# Side-chain swaps in a minibinder against a Campylobacter WG repeat-containing protein

The starting design is a helical, 67-residue minibinder that rests its first two helices and the intervening loop against strands and loops of a WG repeat-containing protein from Campylobacter.

Target sequence: MGLIDKSGKFVIKPKFDSIWDFSEGLAKVKLNGKWGFIDKNGEFAIKPKFDDAWSFREGLAGVKLNGKWGFIDKNGEFVIKPKFDSIWSFREGLAKVGLNGKYGLIDKSGKIVIEPKFDDIRY

Starting binder: SDSFLRYLIYLPLPGEEPIEKAKNPKLEEELSILAIRAIVLYLKGDKEGAEKVLAEAKEVLKKIKAQ

Backbone model:
């Protein structure tokens, strides 16, 4: 159990459930069953609130909120609101996403490159 | 053709999503990168380049399946 002051700095450092390697300056951590991110000083950059999370890659991190995946920036703001059943991290500006058992690709703004709704490439 | 692109987008990625939970995260990362590169090359009309990259992806997939 940790304690923070008004500026968000730890007065008493918490015992994290899980802590992962730093990626792009932030490390995903689990506290009391929720995922957030700490900086290199061990202070929350993004307070725990997600059901699941992936490390930052290419400036974005996949996070699960209320059963759906989206992507956040390093300030914890959604760039891509939660709507996917599954996601992969961004690689070369694109991310594979899953919805209703179909797979597609999106770019970092959330624009559809390959529609995930269909098996047919044309759709 | 449509079959080639569909194969690339549905290329089986062993393990769980997110990739950090996979048995071989480095191999699955490599496979994901190669799959995306093949798709990009295909969409640009470089089918020969896409097929070369797909062959690399298939070799990585063999390594994953050998686990």
């Amino acid at each position: 159990m940790g304690l923070i002051d008004k500026s968000g700095k730890f007065v008493i450092k918490p015992k994290f459930d899980s802590i992962w390697d730093f990626s792009e300056g932030l490390a995903k951590v689990k506290l009391n069953g929720k995922w957030g991110f700490i900086d290199k000083n061990g202070e929350f950059a993004i307070k725990p609130k997600f059901d699941d999370a992936w490390s930052f890659r290419e400036g974005l991190a996949g996070v699960k909120l209320n059963g759906k995946w989206g992507f956040i920036d390093k300030n914890g703001e959604f760039v891509i609101k939660p709507k996917f059943d599954s996601i992969w991290s961004f690689r070369e500006g694109l991310a594979k996403v899953g919805l209703n058992g179909k797979y597609g690709l999106i770019d970092k703004s959330g624009k559809i490159v390959i529609e995930p709704k269909f098996d047919d490439i044309r759709y | 053709s449509d079959s080639f692109l569909r194969y690339l987008i549905y290329l089986p990625l062993p393990g769980e999503e997110p990739i950090e939970k996979a048995k071989n995260p480095k191999l699955e990362e490599e496979l994901s990168i190669l799959a995306i590169r093949a798709i990009v090359l295909y969409l640009k009309g470089d089918k020969e380049g896409a097929e070369k990259v797909l062959a690399e992806a298939k070799e990585v997939l063999k390594k994953i399946k050998a686990q």

In binder helix 1, Ile9 makes a backbone hydrogen bond to target Lys96 and lies against Leu105 and Ile114. The binder's loop covers target Trp20, Trp54 and Trp88. Helix 2 sets Ile36 against target Leu94 and forms salt bridges with target Arg57, Arg91 and Glu92.

All structures and binding outcomes here are computed predictions, with no measurements behind them. Each round is compared with the parent, the best design up to that point.

## Round 1: R6K/E20D

With R6K/E20D, predicted binding stays about level. Binder Lys6 settles against target Phe118, whereas arginine only grazes Asp119 and Ile121. The shorter Asp20 gives up Glu20's salt bridge to target Lys28, hydrogen bonding to Ser55 and contact with Trp20 and Trp54. Gain and loss may offset each other, and neither swap is kept.

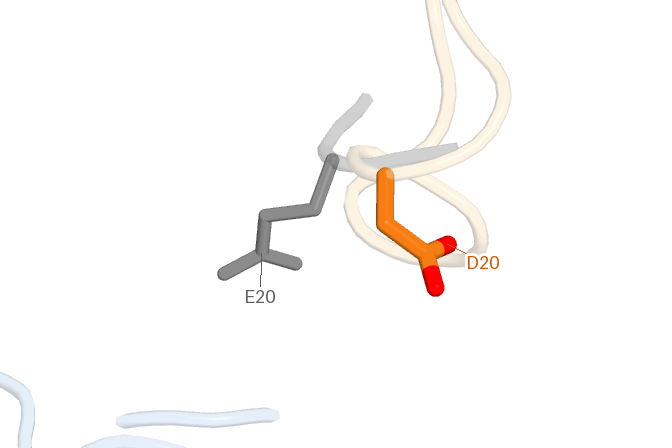
E20D, with the old binder laid onto the new pose, shows the old side chain in gray and the new in orange, with no target residue (blue elsewhere) near enough to draw. These views use one predicted model apiece and draw its polar contacts as dashes; only those that persist from model to model count as bonds in the text.

## Round 2: E20W/R37H

The E20W/R37H variant is predicted to lower affinity and is dropped. It removes the binder side chains that form salt bridges with target Lys28 and Glu92. Either loss could matter, but the variant cannot be placed reliably, so its contacts are unknown.

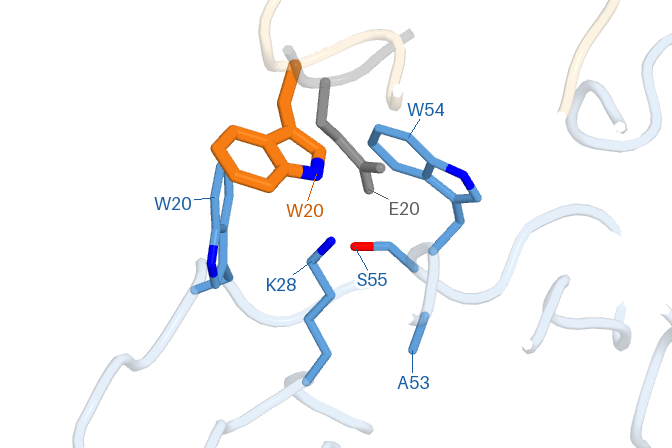
E20W is laid onto the parent's pose beside target Trp20, Lys28, Ala53, Trp54 and Ser55.

## Round 3: D2F/E56Q

Relative to the parent, D2F/E56Q probably binds about the same. Binder Phe2 loses aspartate's contact with target Ile121, which therefore seems dispensable, while position 56 in helix 3 has no lasting contact in either form. The parent stays.

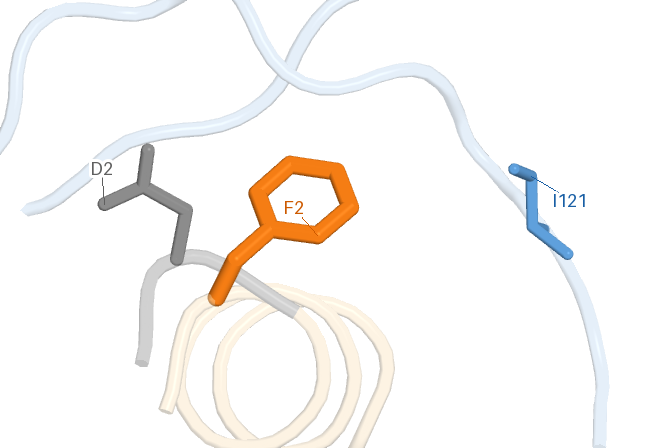
D2F is shown with target Ile121.

## Round 4: L13I

The L13I form is expected to grip the target about as tightly as the parent. Branching closer to the backbone, this binder loop residue trades target Trp88 for Lys96. The exchange appears even and is not carried forward.

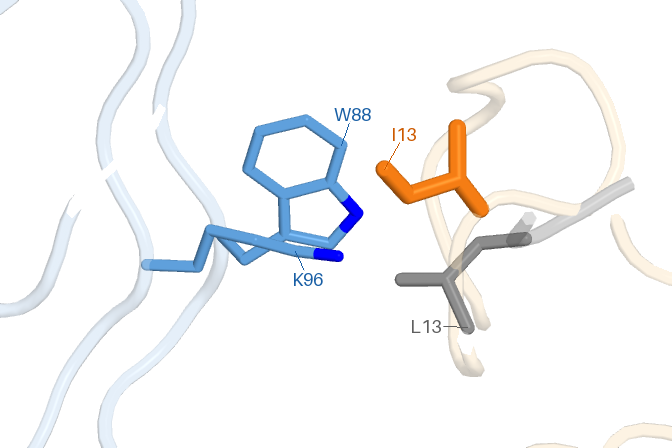
L13I is shown with target Trp88 and Lys96.

## Round 5: L13Y/V40K

Given L13Y/V40K, the design is predicted to bind better, and it becomes the parent. Binder Tyr13 meets target Lys96 instead of Trp88. In helix 2, Val40 only brushes target Leu94, but the longer Lys40 lies against it and hydrogen-bonds to the Glu92 backbone. Lysine's hydrocarbon stem and polar tip plausibly suit this site, though neither swap is tested alone.

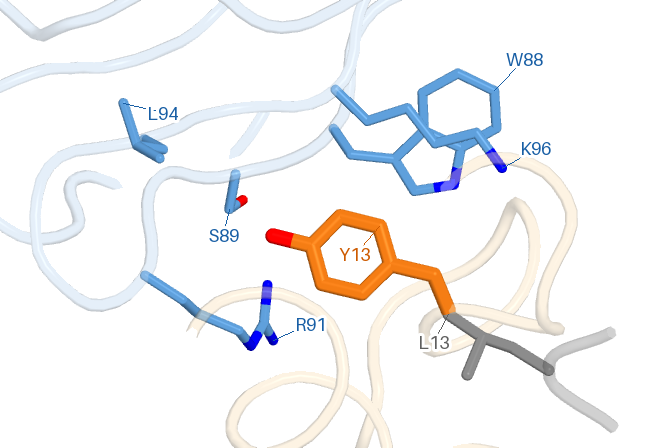
L13Y, with the old binder laid onto the new pose, appears with target Trp88, Ser89, Arg91, Leu94 and Lys96.

## Round 6: L5F/L11F

L5F/L11F has little effect on modelled target engagement. Binder Phe5 rests on target Ile114 and Phe118, and Phe11 on Trp88 and Lys96, where the leucines make only glancing contact. The added aromatic surface brings no evident benefit, and the parent stands.

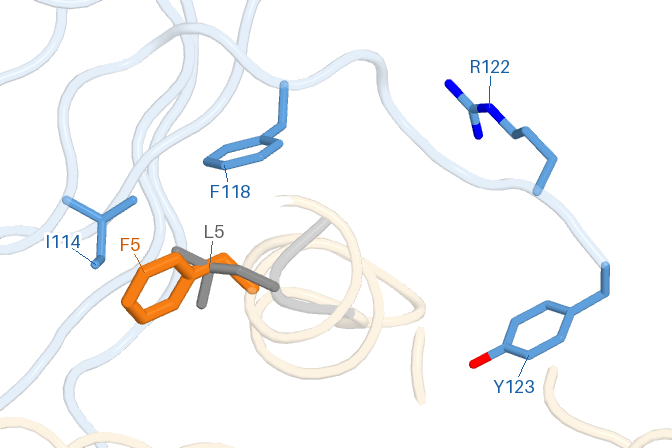
L5F is shown with target Ile114, Phe118, Arg122 and Tyr123.

## Round 7: R6I/L43Q

Predicted binding falls sharply with R6I/L43Q, and both swaps are discarded. In the parent, binder Arg6 lies against target Tyr123 and Leu43 against target Ile114; the variant has no dependable placement. Polar glutamine may be a poor partner for isoleucine, but the pair leaves the cause unresolved.

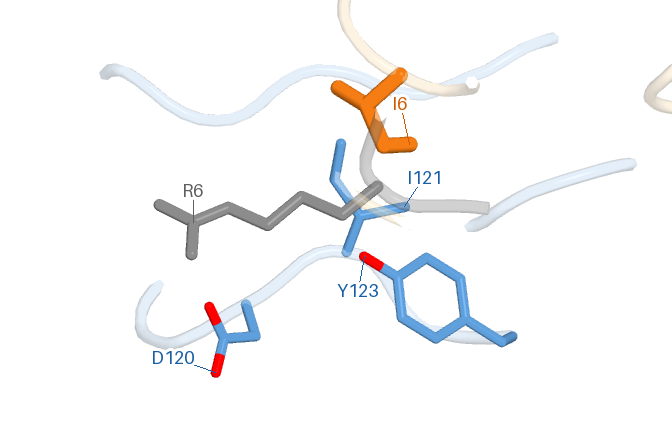
R6I is laid onto the parent's pose beside target Asp120, Ile121 and Tyr123.

## Round 8: R37Q/L43E

The R37Q/L43E variant greatly reduces computed affinity and is set aside. Its position on the target is uncertain. Neutral Gln37 cannot reproduce the binder's salt bridge to target Glu92, and Glu43 would bring charge to nonpolar target Ile114, so both swaps may contribute.

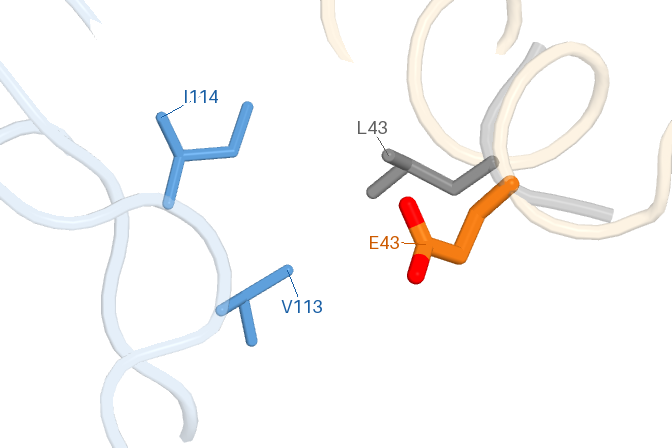
L43E is laid onto the parent's pose beside target Val113 and Ile114.

## Round 9: S3A/E29M

Compared with the parent, S3A/E29M is predicted to bind similarly. Binder Ala3 loses only a faint contact with target Tyr123. Met29 lies along target Arg57 and Arg91 without glutamate's salt bridges, while binder Ser32 gains a hydrogen bond to Arg91, perhaps compensating. The parent is unchanged.

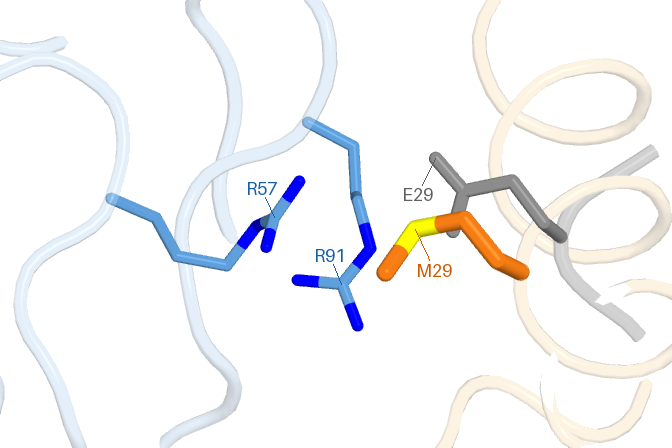
E29M is shown with target Arg57 and Arg91.

## Round 10: R6T

The R6T form holds the target about as firmly in the prediction and is not adopted. Binder position 6 moves from target Tyr123 to Ile121. Binder Tyr10 adds a hydrogen bond to the target's Phe118 backbone, and Ser32 meets target Arg91. A long, positive side chain seems unnecessary at position 6.

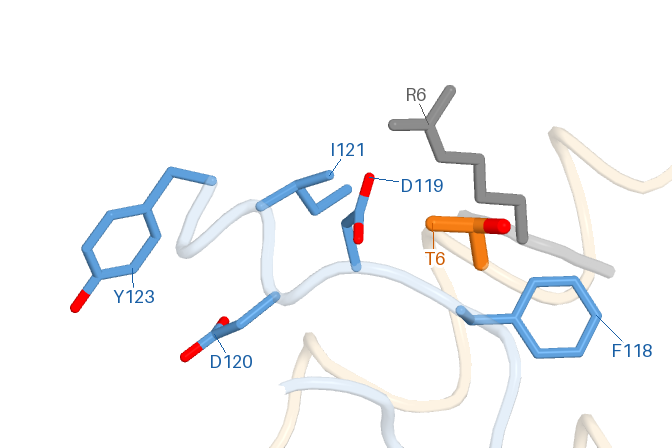
R6T is shown with target Phe118, Asp119, Asp120, Ile121 and Tyr123.

## Round 11: E29D

With E29D, the design is expected to bind better, and the swap is kept. Binder Asp29 retains the salt bridges to target Arg57 and Arg91, and binder Ser32 comes against Arg91. The same charge on a shorter side chain may let helix 2 sit more snugly.

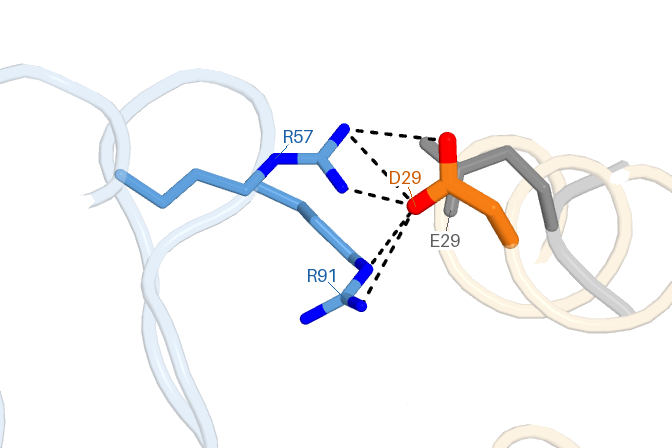
E29D is shown with target Arg57 and Arg91.

## Round 12: E20A

The computed effect of E20A is weaker engagement, so Glu20 stays. Alanine scarcely reaches target Trp20, on which the glutamate rests. Other binder loop residues gain contacts with the target's tryptophans, but binder Asp2, Ile33 and Lys40 lose their packing with target Phe118, Arg91 and Glu92, respectively. Since aspartate is tolerated in round 1, an acidic residue here may help seat the binder.

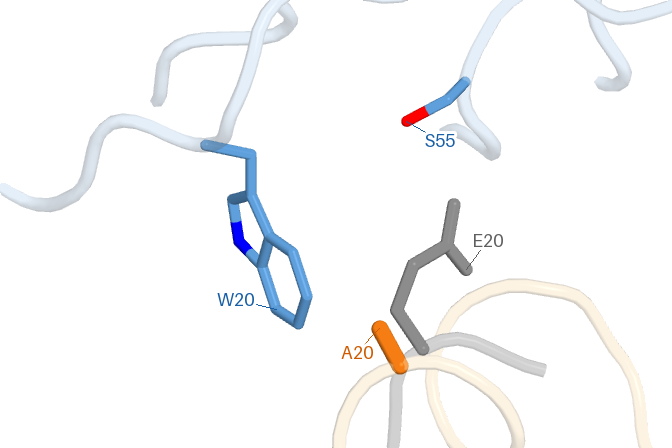
E20A is shown with target Trp20 and Ser55.

## Round 13: E16A

Modelled binding holds roughly steady with E16A. Glu16 in the binder loop only skims target Trp54 and Trp88, so little seems lost when alanine makes no lasting contact. The parent remains.

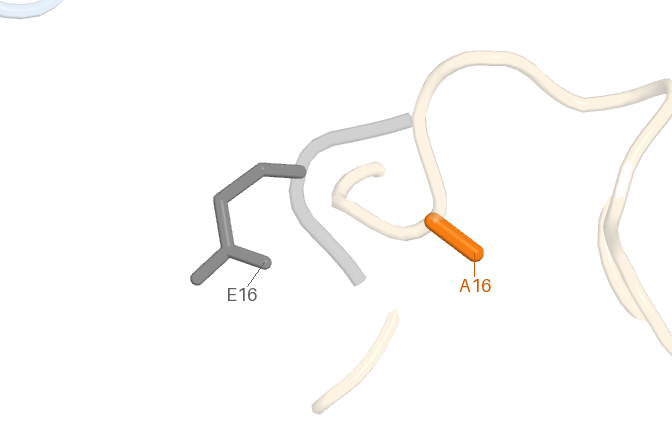
E16A is shown with the old binder laid onto the new pose and no target residue near enough to draw.

## Round 14: I33V

The I33V variant is about neutral for predicted affinity and is not retained. The smaller binder Val33 still meets target Arg91 and adds Glu92. Binder Glu17 gains a salt bridge to Arg91, while Lys40 stops resting against Glu92, apparently an even redistribution.

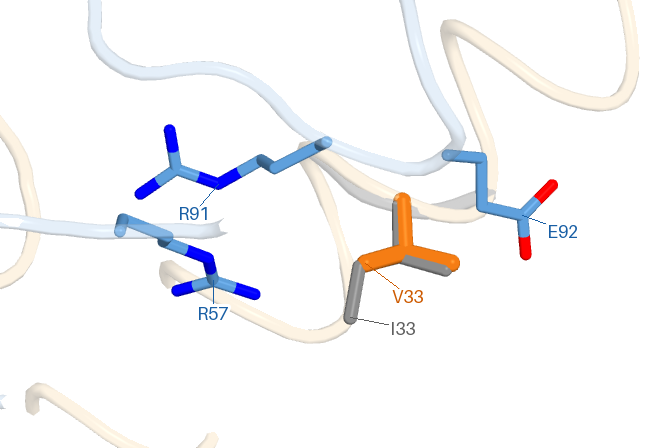
I33V is shown with target Arg57, Arg91 and Glu92.

## Round 15: R37Y

Relative to the parent, R37Y is predicted to bind far worse, and it is rejected. Tyrosine loses both the packing and the salt bridge with target Glu92, and binder Ile33 parts from target Arg91. This lone swap suggests that the charge pair anchors helix 2, consistent with rounds 2 and 8.

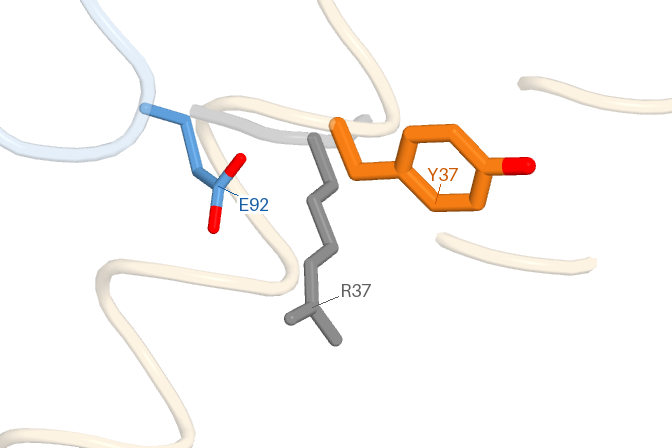
R37Y is shown with target Glu92.

## Round 16: R6E/Y13L

The R6E/Y13L form has much the same computed grip as the parent, which stays. Binder Glu6 keeps target Phe118 and trades Arg122 and Tyr123 for Ile121, while binder Asp2 leaves Phe118. Leu13 loses tyrosine's contact with target Trp88 and merely grazes Arg122. This tolerated reversal hints, without proving it, that Lys40 matters more in round 5.

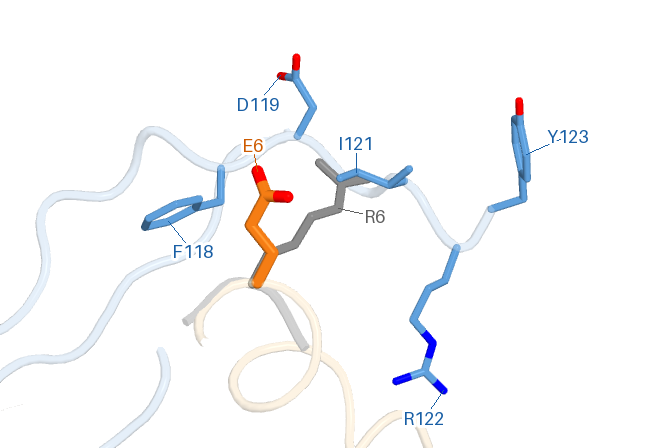
R6E is shown with target Phe118, Asp119, Ile121, Arg122 and Tyr123.

## Round 17: P12I/L61R

Given P12I/L61R, the design is expected to bind far better, and both swaps are kept. Binder Pro12 hardly reaches target Lys96, whereas Ile12 lies against it and makes a backbone hydrogen bond to it. Binder Tyr13 gains a backbone hydrogen bond to target Trp88, and Ile9 and Pro18 settle against target Lys96 and Trp20, respectively, although Ile36 leaves target Leu105.

Replacing proline frees a backbone amide and may let the loop fit more closely. Position 61 in helix 3 has no lasting target contact before or after, but an indirect contribution cannot be excluded.

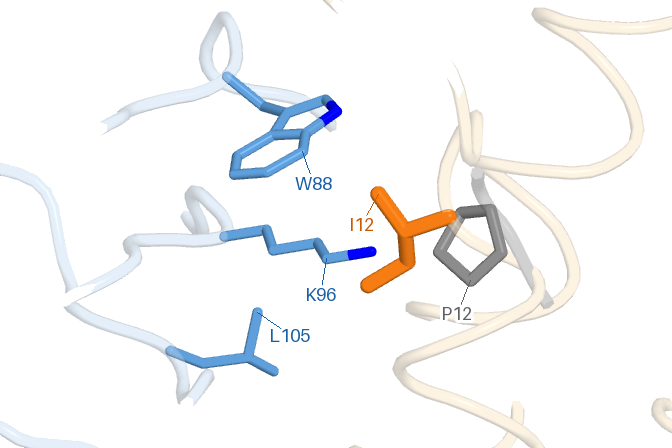
P12I is shown with target Trp88, Lys96 and Leu105.

## The final design and what the target favors

The best design carries P12I/L13Y/E29D/V40K/L61R. It is predicted to bind far better than the start, through a confidently modelled interface.

Final binder: SDSFLRYLIYLIYPGEEPIEKAKNPKLEDELSILAIRAIKLYLKGDKEGAEKVLAEAKEVRKKIKAQ

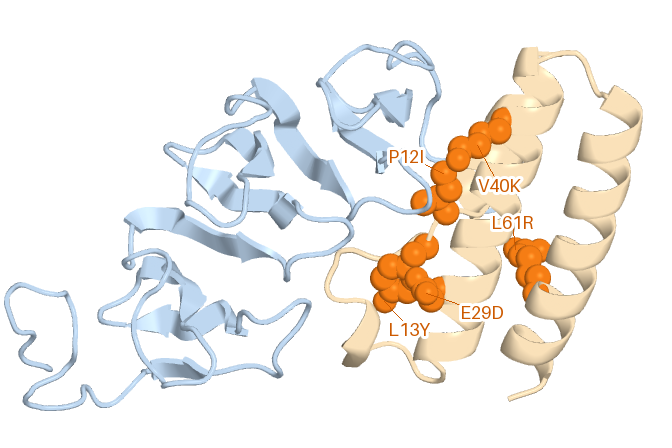
The final complex shows the target in pale blue and the binder in pale orange, with side chains that differ from the start as orange spheres.

The predictions favor complementary charges along binder helix 2: Arg37 opposite target Glu92, and a short acid, Asp29, opposite target Arg57 and Arg91. Binder Lys40 reaches the Glu92 backbone, while nonpolar Ile9, Ile36, Ile39 and Leu43 cover target Leu94, Leu105 and Ile114. The favored binder loop has isoleucine in place of proline at position 12, a swap tested only alongside L61R, and offers backbone hydrogen bonds to target Lys96 and Trp88.

The predictions argue against replacing binder Arg37 or trimming Glu20 to alanine, although Glu20 has no steady contact in the final complex. Polar residues at position 43 also look unfavorable, on the evidence of paired swaps only. Binder position 6 accepts varied polar side chains, and extra aromatic bulk in helix 1 brings no predicted gain.